The target is a bacterial cysteine-rich CPCC domain-containing protein: MPREPFVNVVRDDESGPHACPCCGFLTLGERGGYEICDVCFWEDDGQDEHDADQVRGGPNRGLSLTQARENYARIGAADPTDLKHVRPPNPAEYPPL

The starting binder is an antibody Fv: VH: QVQLQQPGAELVKPGASVKLSCKASGYTFTDSFMNWVKQRPGQGLEWIGNINVFIGITNYNEKFKRKATLTVDTSSSTAYMQLSSLTSDDSAVYYCVRFDREEEYGYYWGQGTLVTVSA VL: DIVMTQAAPSVSVTPGESVSISCRSSKSLPEDSDGAFLYWFLQRPGQSPQLLIYRGSNRFSGVPDRFSGSGSGTAFTLRISRVEAEDVGVYYCLQNYQSPETFGAGTKLELK

Predicted structure:
Amino acid sequence: MPREPFVNVVRDDESGPHACPCCGFLTLGERGGYEICDVCFWEDDGQDEHDADQVRGGPNRGLSLTQARENYARIGAADPTDLKHVRPPNPAEYPPL
Amino acid sequence: QVQLQQPGAELVKPGASVKLSCKASGYTFTDSFMNWVKQRPGQGLEWIGNINVFIGITNYNEKFKRKATLTVDTSSSTAYMQLSSLTSDDSAVYYCVRFDREEEYGYYWGQGTLVTVSA
Amino acid sequence: DIVMTQAAPSVSVTPGESVSISCRSSKSLPEDSDGAFLYWFLQRPGQSPQLLIYRGSNRFSGVPDRFSGSGSGTAFTLRISRVEAEDVGVYYCLQNYQSPETFGAGTKLELK
């Protein structure tokens, strides 16, 4: 299965807010800026669908985006050891349909 | 007070499907996780999977991925588990179990539904 | 999968005395300031399980202080002091660090 070449950041709208690639809520001022999502605690190193399975080794250490998404879905944080740091999204953070 | 209401029993035939319900009250249904757990008579506990009610995404133990389907109806605060292609190995008590990630990391158990698969 | 092993299928105790129940994980369970991703449940005869200890060592609301949890890494212990008749049942440990979430096989507490 061929995949798109790696792109560290994907920009589609400079004016934010942008969806966190882990939890999907509008918590990021820009993509790929190493901002920590307050809802799931993923640090946005620019990973997205095209490289979600890769462990990049940066601020998310041994955690791929795919694994972080699974953790958030199951227990409520990108890394279970960050559960005490997360919060529910506020109404403005819900993406529009 | 957290309550999870499950029917006491279901009698079903081999090869059929059954949809088990779990009606929740006493907390905000959309702020938690609903787990399902299997217990065969006189035996231990197996985690089937859960649904993150907040975002509507399901997570399955690979062992049950082709057996169980988890859904929710937020308008009635009810979680469902459908079991398909039933065999005698599916005869068990099935619990719904709420997990609350925010306060005491609590697990709150329903009373369980006894599923009996009999010809 | 993380395998949770409760080596003793049962323990017997004289009422009023203390007992410990062991649980070992096949992989080290991490912890944070709230504790390890390890839980203890009691299932009394004819009842559904109920939570006793969350995150390794924290008593759940309403649980008597004669129940305590300890341990870290791969080895965890539930201690029950001054055992009473209402403590009879099967005790299970659970890890929820990694999918699938997994239980130990249980340890039955019996009175002598």
């Amino acid at each position: 299965m061929p995949r798109e070449p790696f792109v560290n950041v994907v920009r589609d709208d400079e004016s934010g807010p942008h969806a966190c690639p882990c939890c999907g809520f509008l918590t990021l001022g820009e993509r790929g800026g190493y901002e920590i999502c307050d809802v799931c605690f993923w640090e946005d190193d620019g990973q997205d669908e095209h490289d979600a399975d890769q462990v990049r080794g940066g601020p998310n250490r041994g955690l791929s985006l795919t694994q972080a998404r699974e953790n958030y879905a199951r227990i409520g944080a990108a890394d279970p050891t960050d559960l005490k740091h997360v919060r529910p999204p506020n109404p403005a953070e819900y993406p529009p349909l | 007070q957290v309550q999870l209401q499950q029917p006491g029993a279901e009698l079903v035939k081999p090869g059929a499907s059954v949809k088990l319900s779990c009606k929740a009250s006493g907390y905000t249904f959309t702020d938690s996780f609903m787990n399902w757990v299997k217990q065969r008579p006189g035996q231990g506990l197996e985690w089937i999977g859960n649904i993150n009610v907040f975002i509507g995404i399901t997570n399955y133990n690979e062992k049950f991925k082709r057996k169980a389907t988890l859904t929710v109806d937020t308008s009635s605060s009810t979680a469902y588990m459908q079991l398909s292609s039933l065999t005698s190995d599916d005869s068990a008590v099935y619990y719904c179990v709420r997990f609350d990630r925010e306060e005491e990391y609590g697990y709150y158990w329903g009373q369980g539904t006894l599923v009996t698969v009999s010809a | 999968d993380i395998v949770m092993t409760q080596a003793a299928p049962s323990v017997s105790v004289t009422p009023g005395e203390s007992v410990s129940i062991s649980c070992r994980s096949s992989k080290s369970l991490p912890e944070d300031s709230d504790g390890a991703f390890l839980y203890w449940f009691l299932q009394r005869p004819g009842q559904s399980p109920q939570l006793l200890i969350y995150r390794g060592s924290n008593r759940f609301s309403g649980v008597p202080d004669r129940f305590s949890g300890s341990g870290s890494g791969t080895a965890f212990t539930l201690r029950i002091s001054r055992v009473e008749a209402e403590d009879v049942g099967v005790y299970y440990c659970l890890q929820n660090y990694q999918s699938p979430e997994t239980f130990g096989a249980g340890t039955k507490l019996e009175l002598k």

The site centres on the target's helical stretch Y72, A73, R74 and I75, followed by G76. Target P80, T81, L83 and K84 lie mainly toward the light chain, while F25, P89 and Y94 meet the heavy chain. Numbering runs sequentially along each chain, without an antibody numbering scheme.

All structures and binding effects here are computed, not measured in a laboratory. Each variant is built on the incumbent, the best design so far, and replaces it only by improving on it.

## Heavy-chain 55 and light-chain 96

What does heavy-chain I55->V/light-chain N96->F do? It is predicted to weaken binding. In CDR-H2, isoleucine reaches target F25, Y72 and A73, but the shorter valine reaches only F25. Position 96 in CDR-L3 keeps its backbone hydrogen bond to target R74 and loses I75. Heavy-chain N52 also loses its bonds to the target backbone, and a new salt bridge to target K84 apparently cannot compensate.

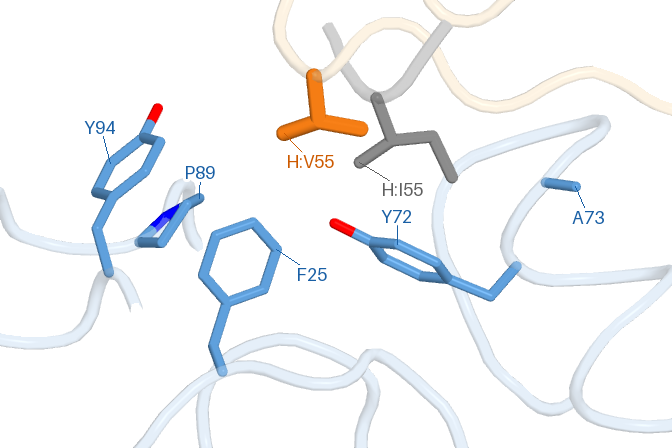
Heavy-chain I55->V near target F25, Y72 and A73, with the old side chain gray, the new one orange and target residues blue. The close-ups each come from a single predicted structure, whose polar contacts are dashed; the text counts only contacts that most of the models share.

## Heavy-chain 33 and 55

How does heavy-chain F33->D/I55->V fare? Predicted binding is greatly reduced, and no reliable complex emerges. F33, in CDR-H1, normally lies against target R74, I75 and G76. Burying a charge there is probably costly, though the valine may contribute.

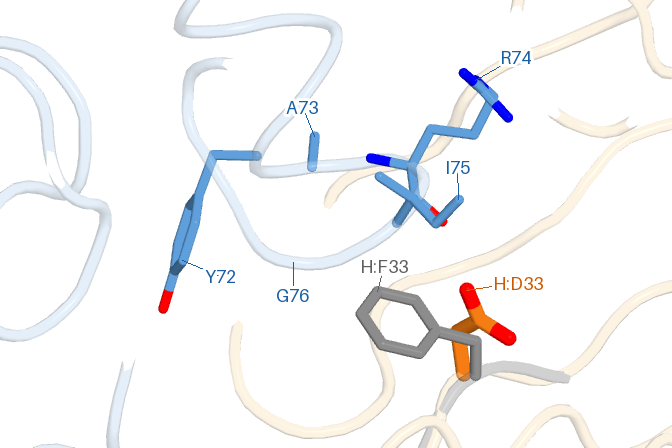
Heavy-chain F33->D overlaid on the incumbent's pose, near target R74, I75 and G76.

## Heavy-chain 33 and 57

What about heavy-chain F33->Y/I57->F? The pair is predicted to weaken binding sharply, leaving the docking uncertain. Both side chains grow, including the one in CDR-H2 that rests on target A73. Crowding is plausible, but neither change can be singled out.

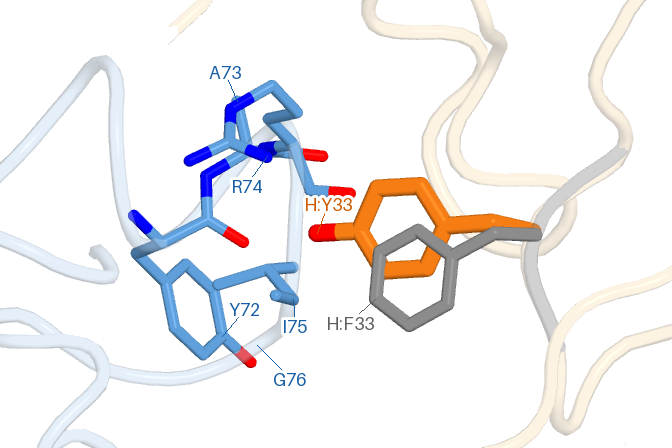
Heavy-chain F33->Y overlaid on the incumbent's pose, beside target A73 to G76.

## Heavy-chain 33 and 54

What follows from heavy-chain F33->V/F54->I? Predicted binding is reduced. V33 keeps target R74 but misses I75 and G76, while I54 in CDR-H2 keeps F25 and P89 but misses Y94. These smaller side chains seem to cover too little surface.

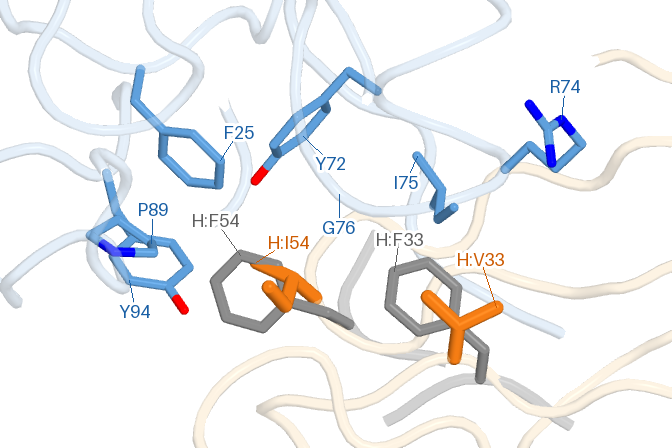
Heavy-chain F33->V/F54->I with target R74, I75, G76, F25, P89 and Y94.

## Tryptophan at heavy-chain 33

Does heavy-chain F33->W help? No, it is predicted to weaken binding. Tryptophan retains the phenylalanine's packing and adds hydrogen bonds to the backbone of target A73 and R74. However, heavy-chain N52 loses its hold on target Y72 and A73, suggesting that the larger ring gains at a neighbour's expense.

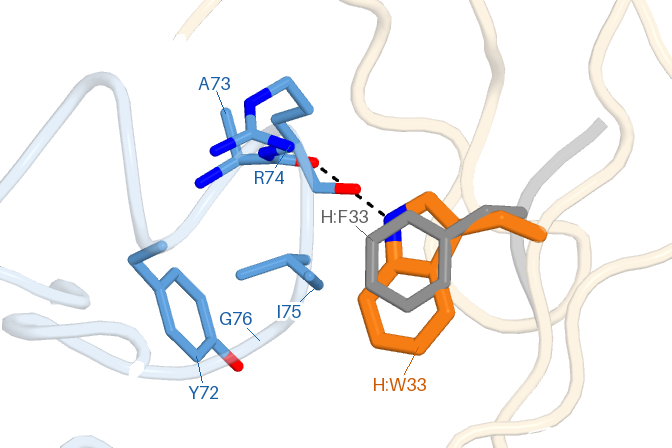
Heavy-chain F33->W beside target Y72 to G76.

## Alanine at light-chain 97

What happens with light-chain Y97->A in CDR-L3? Predicted binding falls steeply. The backbone bond to target R74 survives, but packing on P80 disappears, and light-chain P30 loses target T81. Aromatic rings stack well on proline, and this one may also support the neighbouring loop.

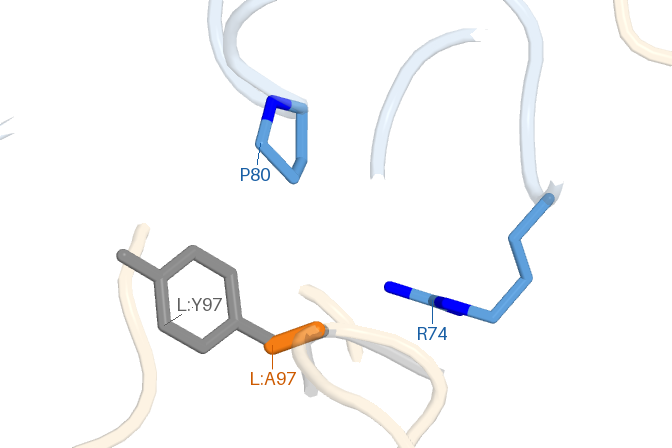
Light-chain Y97->A with target R74 and P80.

## Tyrosine at heavy-chain 33

How does heavy-chain F33->Y do alone? It is predicted to weaken binding. The antibody docks differently, with Y33 against target R61 and hydrogen-bonded to D79, away from R74, I75 and G76. The original niche may have no room for a hydroxyl.

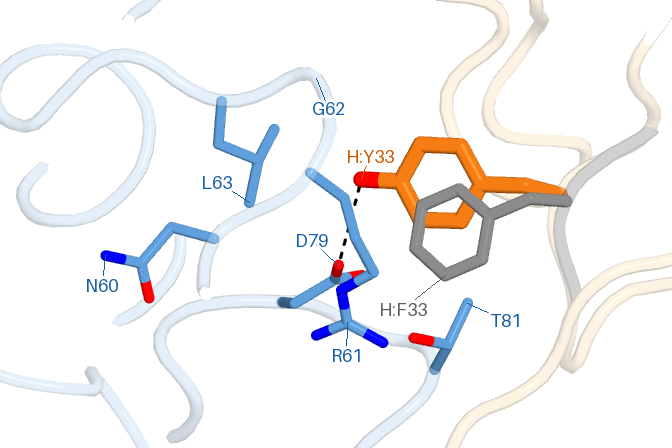
Heavy-chain F33->Y near target R61 and D79, with the old binder overlaid on the new pose.

## Glycine at light-chain 99

What is the effect of light-chain S99->G in CDR-L3? Predicted binding is improved, and this variant becomes the incumbent. Both residues only graze target R74, so the benefit looks indirect. Light-chain E101 now packs on R74 and light-chain D32 forms a salt bridge with target K84, although heavy-chain F54 loses target Y94. Glycine may let the loop settle more comfortably.

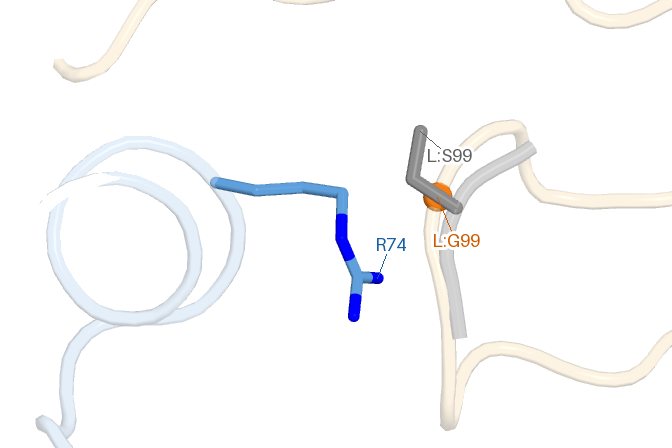
Light-chain S99->G beside target R74.

## Glutamate at light-chain 32

Is light-chain D32->E in CDR-L1 tolerated? Predicted binding is reduced. Aspartate pairs with target K84, whereas glutamate lies against T81 without that salt bridge. The charge is the same, so the extra carbon probably misplaces it.

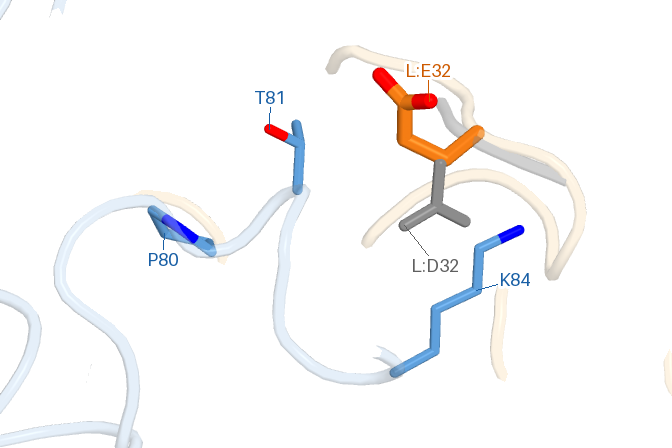
Light-chain D32->E near target T81 and K84.

## Alanine at light-chain 37

What does light-chain F37->A do? This CDR-L1 change is predicted to weaken binding. The ring covers target P80 and T81, while alanine makes no lasting contact. Light-chain D32 also loses target K84, and light-chain N96 loses target I75, so the ring may organize its surroundings.

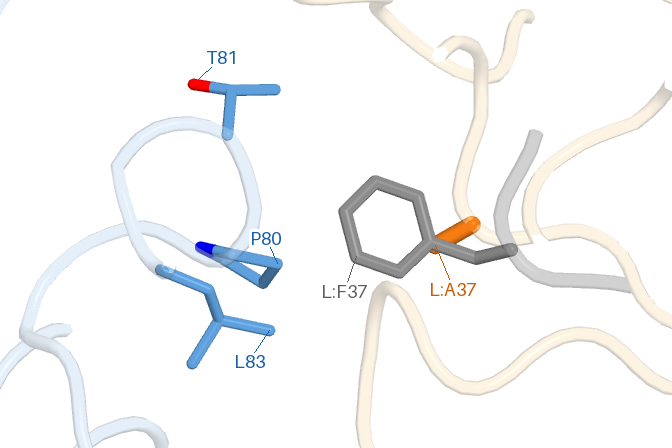
Light-chain F37->A with target P80, T81 and L83.

## Lysine at heavy-chain 50

How does heavy-chain N50->K in CDR-H2 fare? Predicted binding drops heavily, with no dependable pose. The compact asparagine hydrogen-bonds to the backbone of target R74. Lysine is likely too long for that job and brings a positive charge close to the arginine.

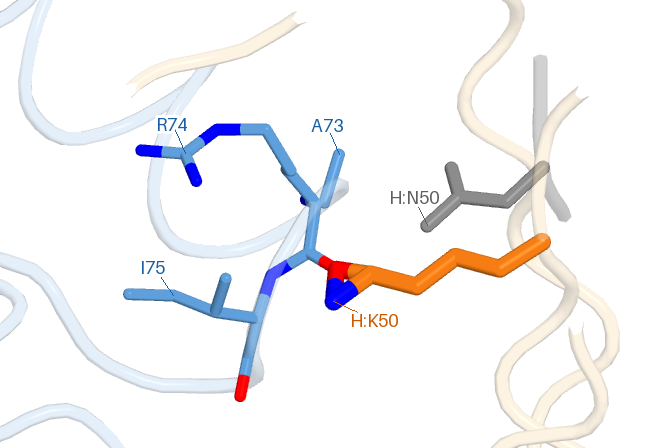
Heavy-chain N50->K near target A73, R74 and I75.

## Tryptophan at heavy-chain 54

Does heavy-chain F54->W make a difference? Predicted binding is essentially unchanged, so F54 stays. Phenylalanine rests on target P89, while tryptophan merely brushes Y94. This peripheral contact appears to contribute little in the incumbent.

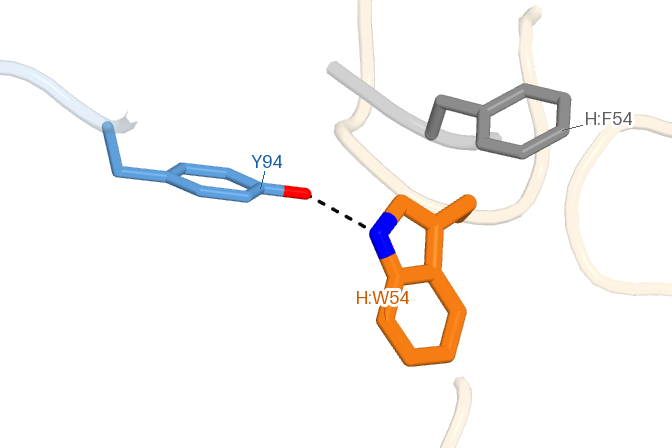
Heavy-chain F54->W near target Y94, with the old binder overlaid on the new pose.

## Heavy-chain 59 and light-chain 97

What comes of heavy-chain N59->R/light-chain Y97->R? It is predicted to weaken binding severely, and the complex cannot be placed with confidence. N59 in CDR-H2 normally bonds to the backbone of target A73 and packs on A73 and R74, while Y97 covers target P80. Two arginines near R74 could repel it, though their effects cannot be separated.

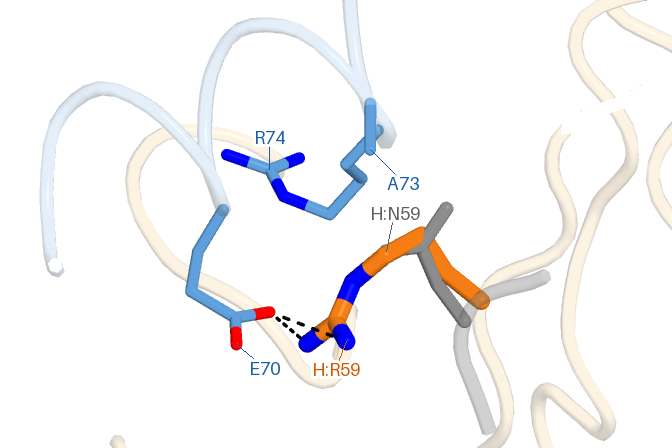
Heavy-chain N59->R near target E70, A73 and R74.

## Tryptophan at light-chain 99

And light-chain G99->W? Predicted binding is much reduced, and no trustworthy pose remains. Glycine only skims target R74, but that need not mean there is spare room. A bulky ring probably crowds the site or distorts CDR-L3.

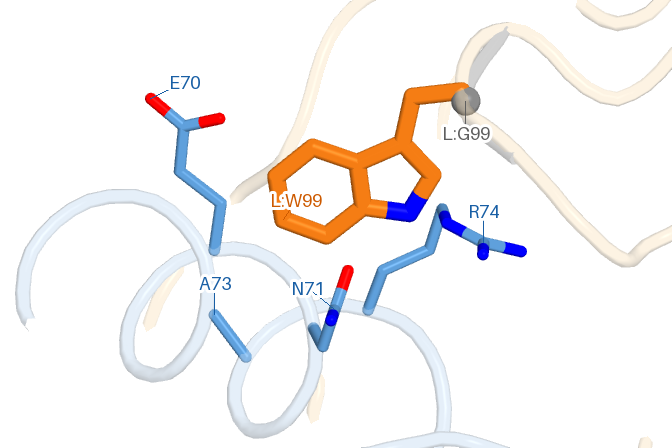
Light-chain G99->W overlaid on the incumbent's pose, near target E70, N71, A73 and R74.

## Heavy-chain 54 and light-chain 99

How does heavy-chain F54->H/light-chain G99->A compare? It is predicted to weaken binding. Histidine keeps target P89 and adds a hydrogen bond to Y94. Alanine still just grazes target R74, but light-chain N96 loses target I75. That fits a preference for glycine at 99, without proving it responsible.

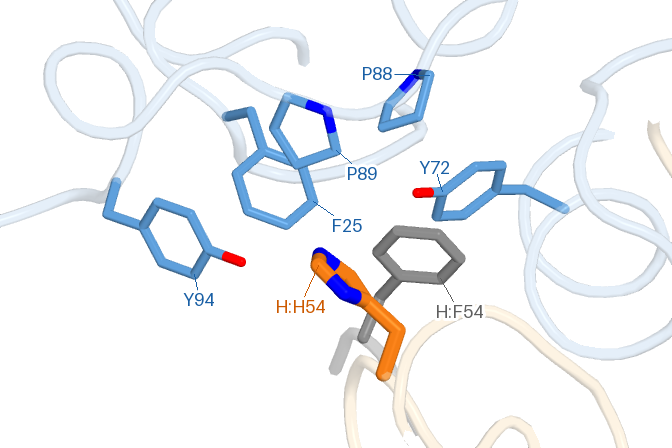
Heavy-chain F54->H near target F25, P89 and Y94.

## Glutamate at light-chain 98

What does light-chain Q98->E in CDR-L3 bring? Predicted binding holds about level, and Q98 stays. Both side chains sit at the fringe of target R74. An opposite charge nearby apparently offers little unless it forms a salt bridge.

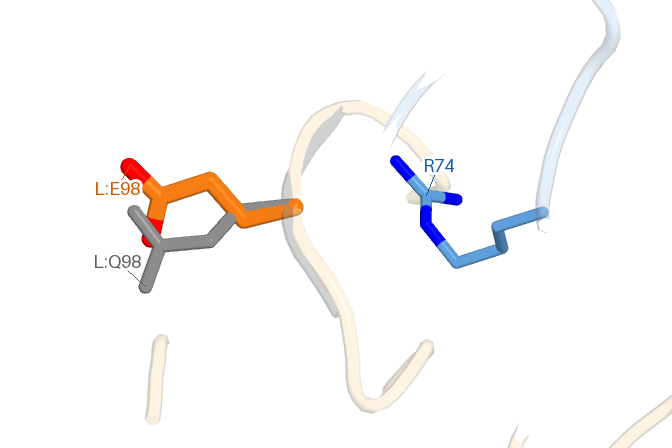
Light-chain Q98->E beside target R74.

## Heavy-chain 99 and light-chain 56

What about heavy-chain F99->W/light-chain G56->A? The pair is predicted to strengthen binding, and both changes join the incumbent. In CDR-H3, tryptophan extends the phenylalanine's contact with target I75 to L83 as well. Light-chain D34 gains a salt bridge to target K84 and light-chain D32 packs on target T81, while heavy-chain N52 loses its bonds to the target backbone and heavy-chain R101 stops packing on target G76.

Position 56 in CDR-L2 has no persistent target contact before or after. Wider hydrophobic coverage is therefore the likelier explanation, but neither change is tested alone.

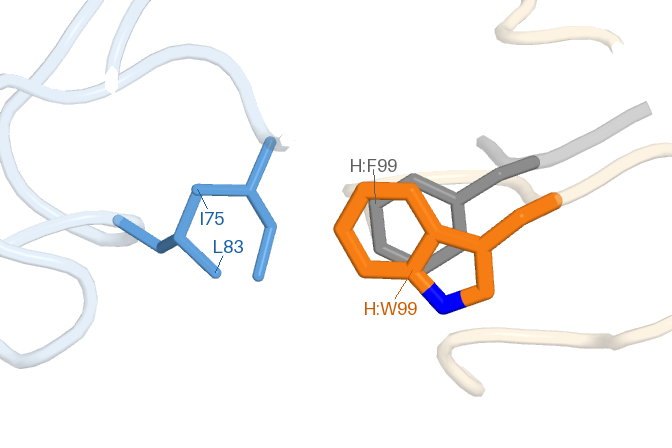
Heavy-chain F99->W with target I75 and L83.

## Heavy-chain 105 and light-chain 97

How does heavy-chain Y105->A/light-chain Y97->I turn out? Predicted binding is greatly reduced. Position 105 in CDR-H3 gives up a faint touch on target L83 and K84. I97 keeps the R74 backbone bond and P80 contact, and adds target I75. Yet the pose shifts: heavy-chain F33 slides from target R74 and I75 to Y72 and A73, and heavy-chain W47 loses R74. Either tyrosine may help hold the original alignment.

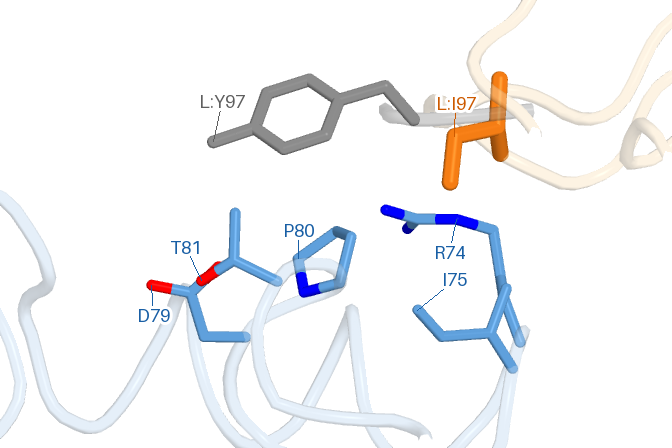
Light-chain Y97->I near target R74, I75 and P80.

## What this target wants

The best design carries heavy-chain F99->W and light-chain G56->A/S99->G. Its modelled interface is confident, and its predicted binding is far better than at the start.

Its sequence is: VH: QVQLQQPGAELVKPGASVKLSCKASGYTFTDSFMNWVKQRPGQGLEWIGNINVFIGITNYNEKFKRKATLTVDTSSSTAYMQLSSLTSDDSAVYYCVRWDREEEYGYYWGQGTLVTVSA VL: DIVMTQAAPSVSVTPGESVSISCRSSKSLPEDSDGAFLYWFLQRPGQSPQLLIYRASNRFSGVPDRFSGSGSGTAFTLRISRVEAEDVGVYYCLQNYQGPETFGAGTKLELK

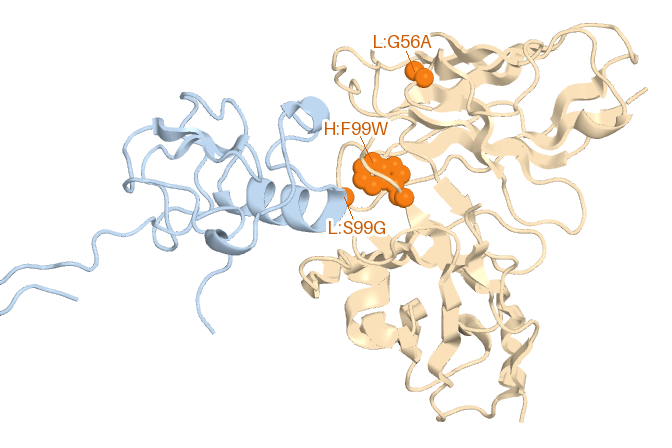
The whole final complex, with the target pale blue, the binder pale orange and side chains that differ from the start as orange spheres.

The predictions favor enclosing target R74 from both chains. Heavy-chain F33, W47 and N59 pack against it, heavy-chain N50 bonds to its backbone, the light-chain 96 and 97 backbones add hydrogen bonds, and light-chain E101 supplies the opposite charge. Phenylalanine does best among the residues tried at heavy-chain 33, as does glycine at light-chain 99.

Around that centre, they favor aromatic cover: light-chain F37 and Y97 over target P80, and probably heavy-chain W99 over target I75 and L83. Heavy-chain I55 and I57 provide hydrophobic contact with target F25, Y72 and A73, and a well-placed aspartate in CDR-L1 suits target K84.

The changes to avoid, on these predictions, are stripping the rings over P80, lengthening light-chain D32, and putting bulk or positive charge beside R74. A larger ring at heavy-chain 54 or an acid at light-chain 98 offers no predicted gain.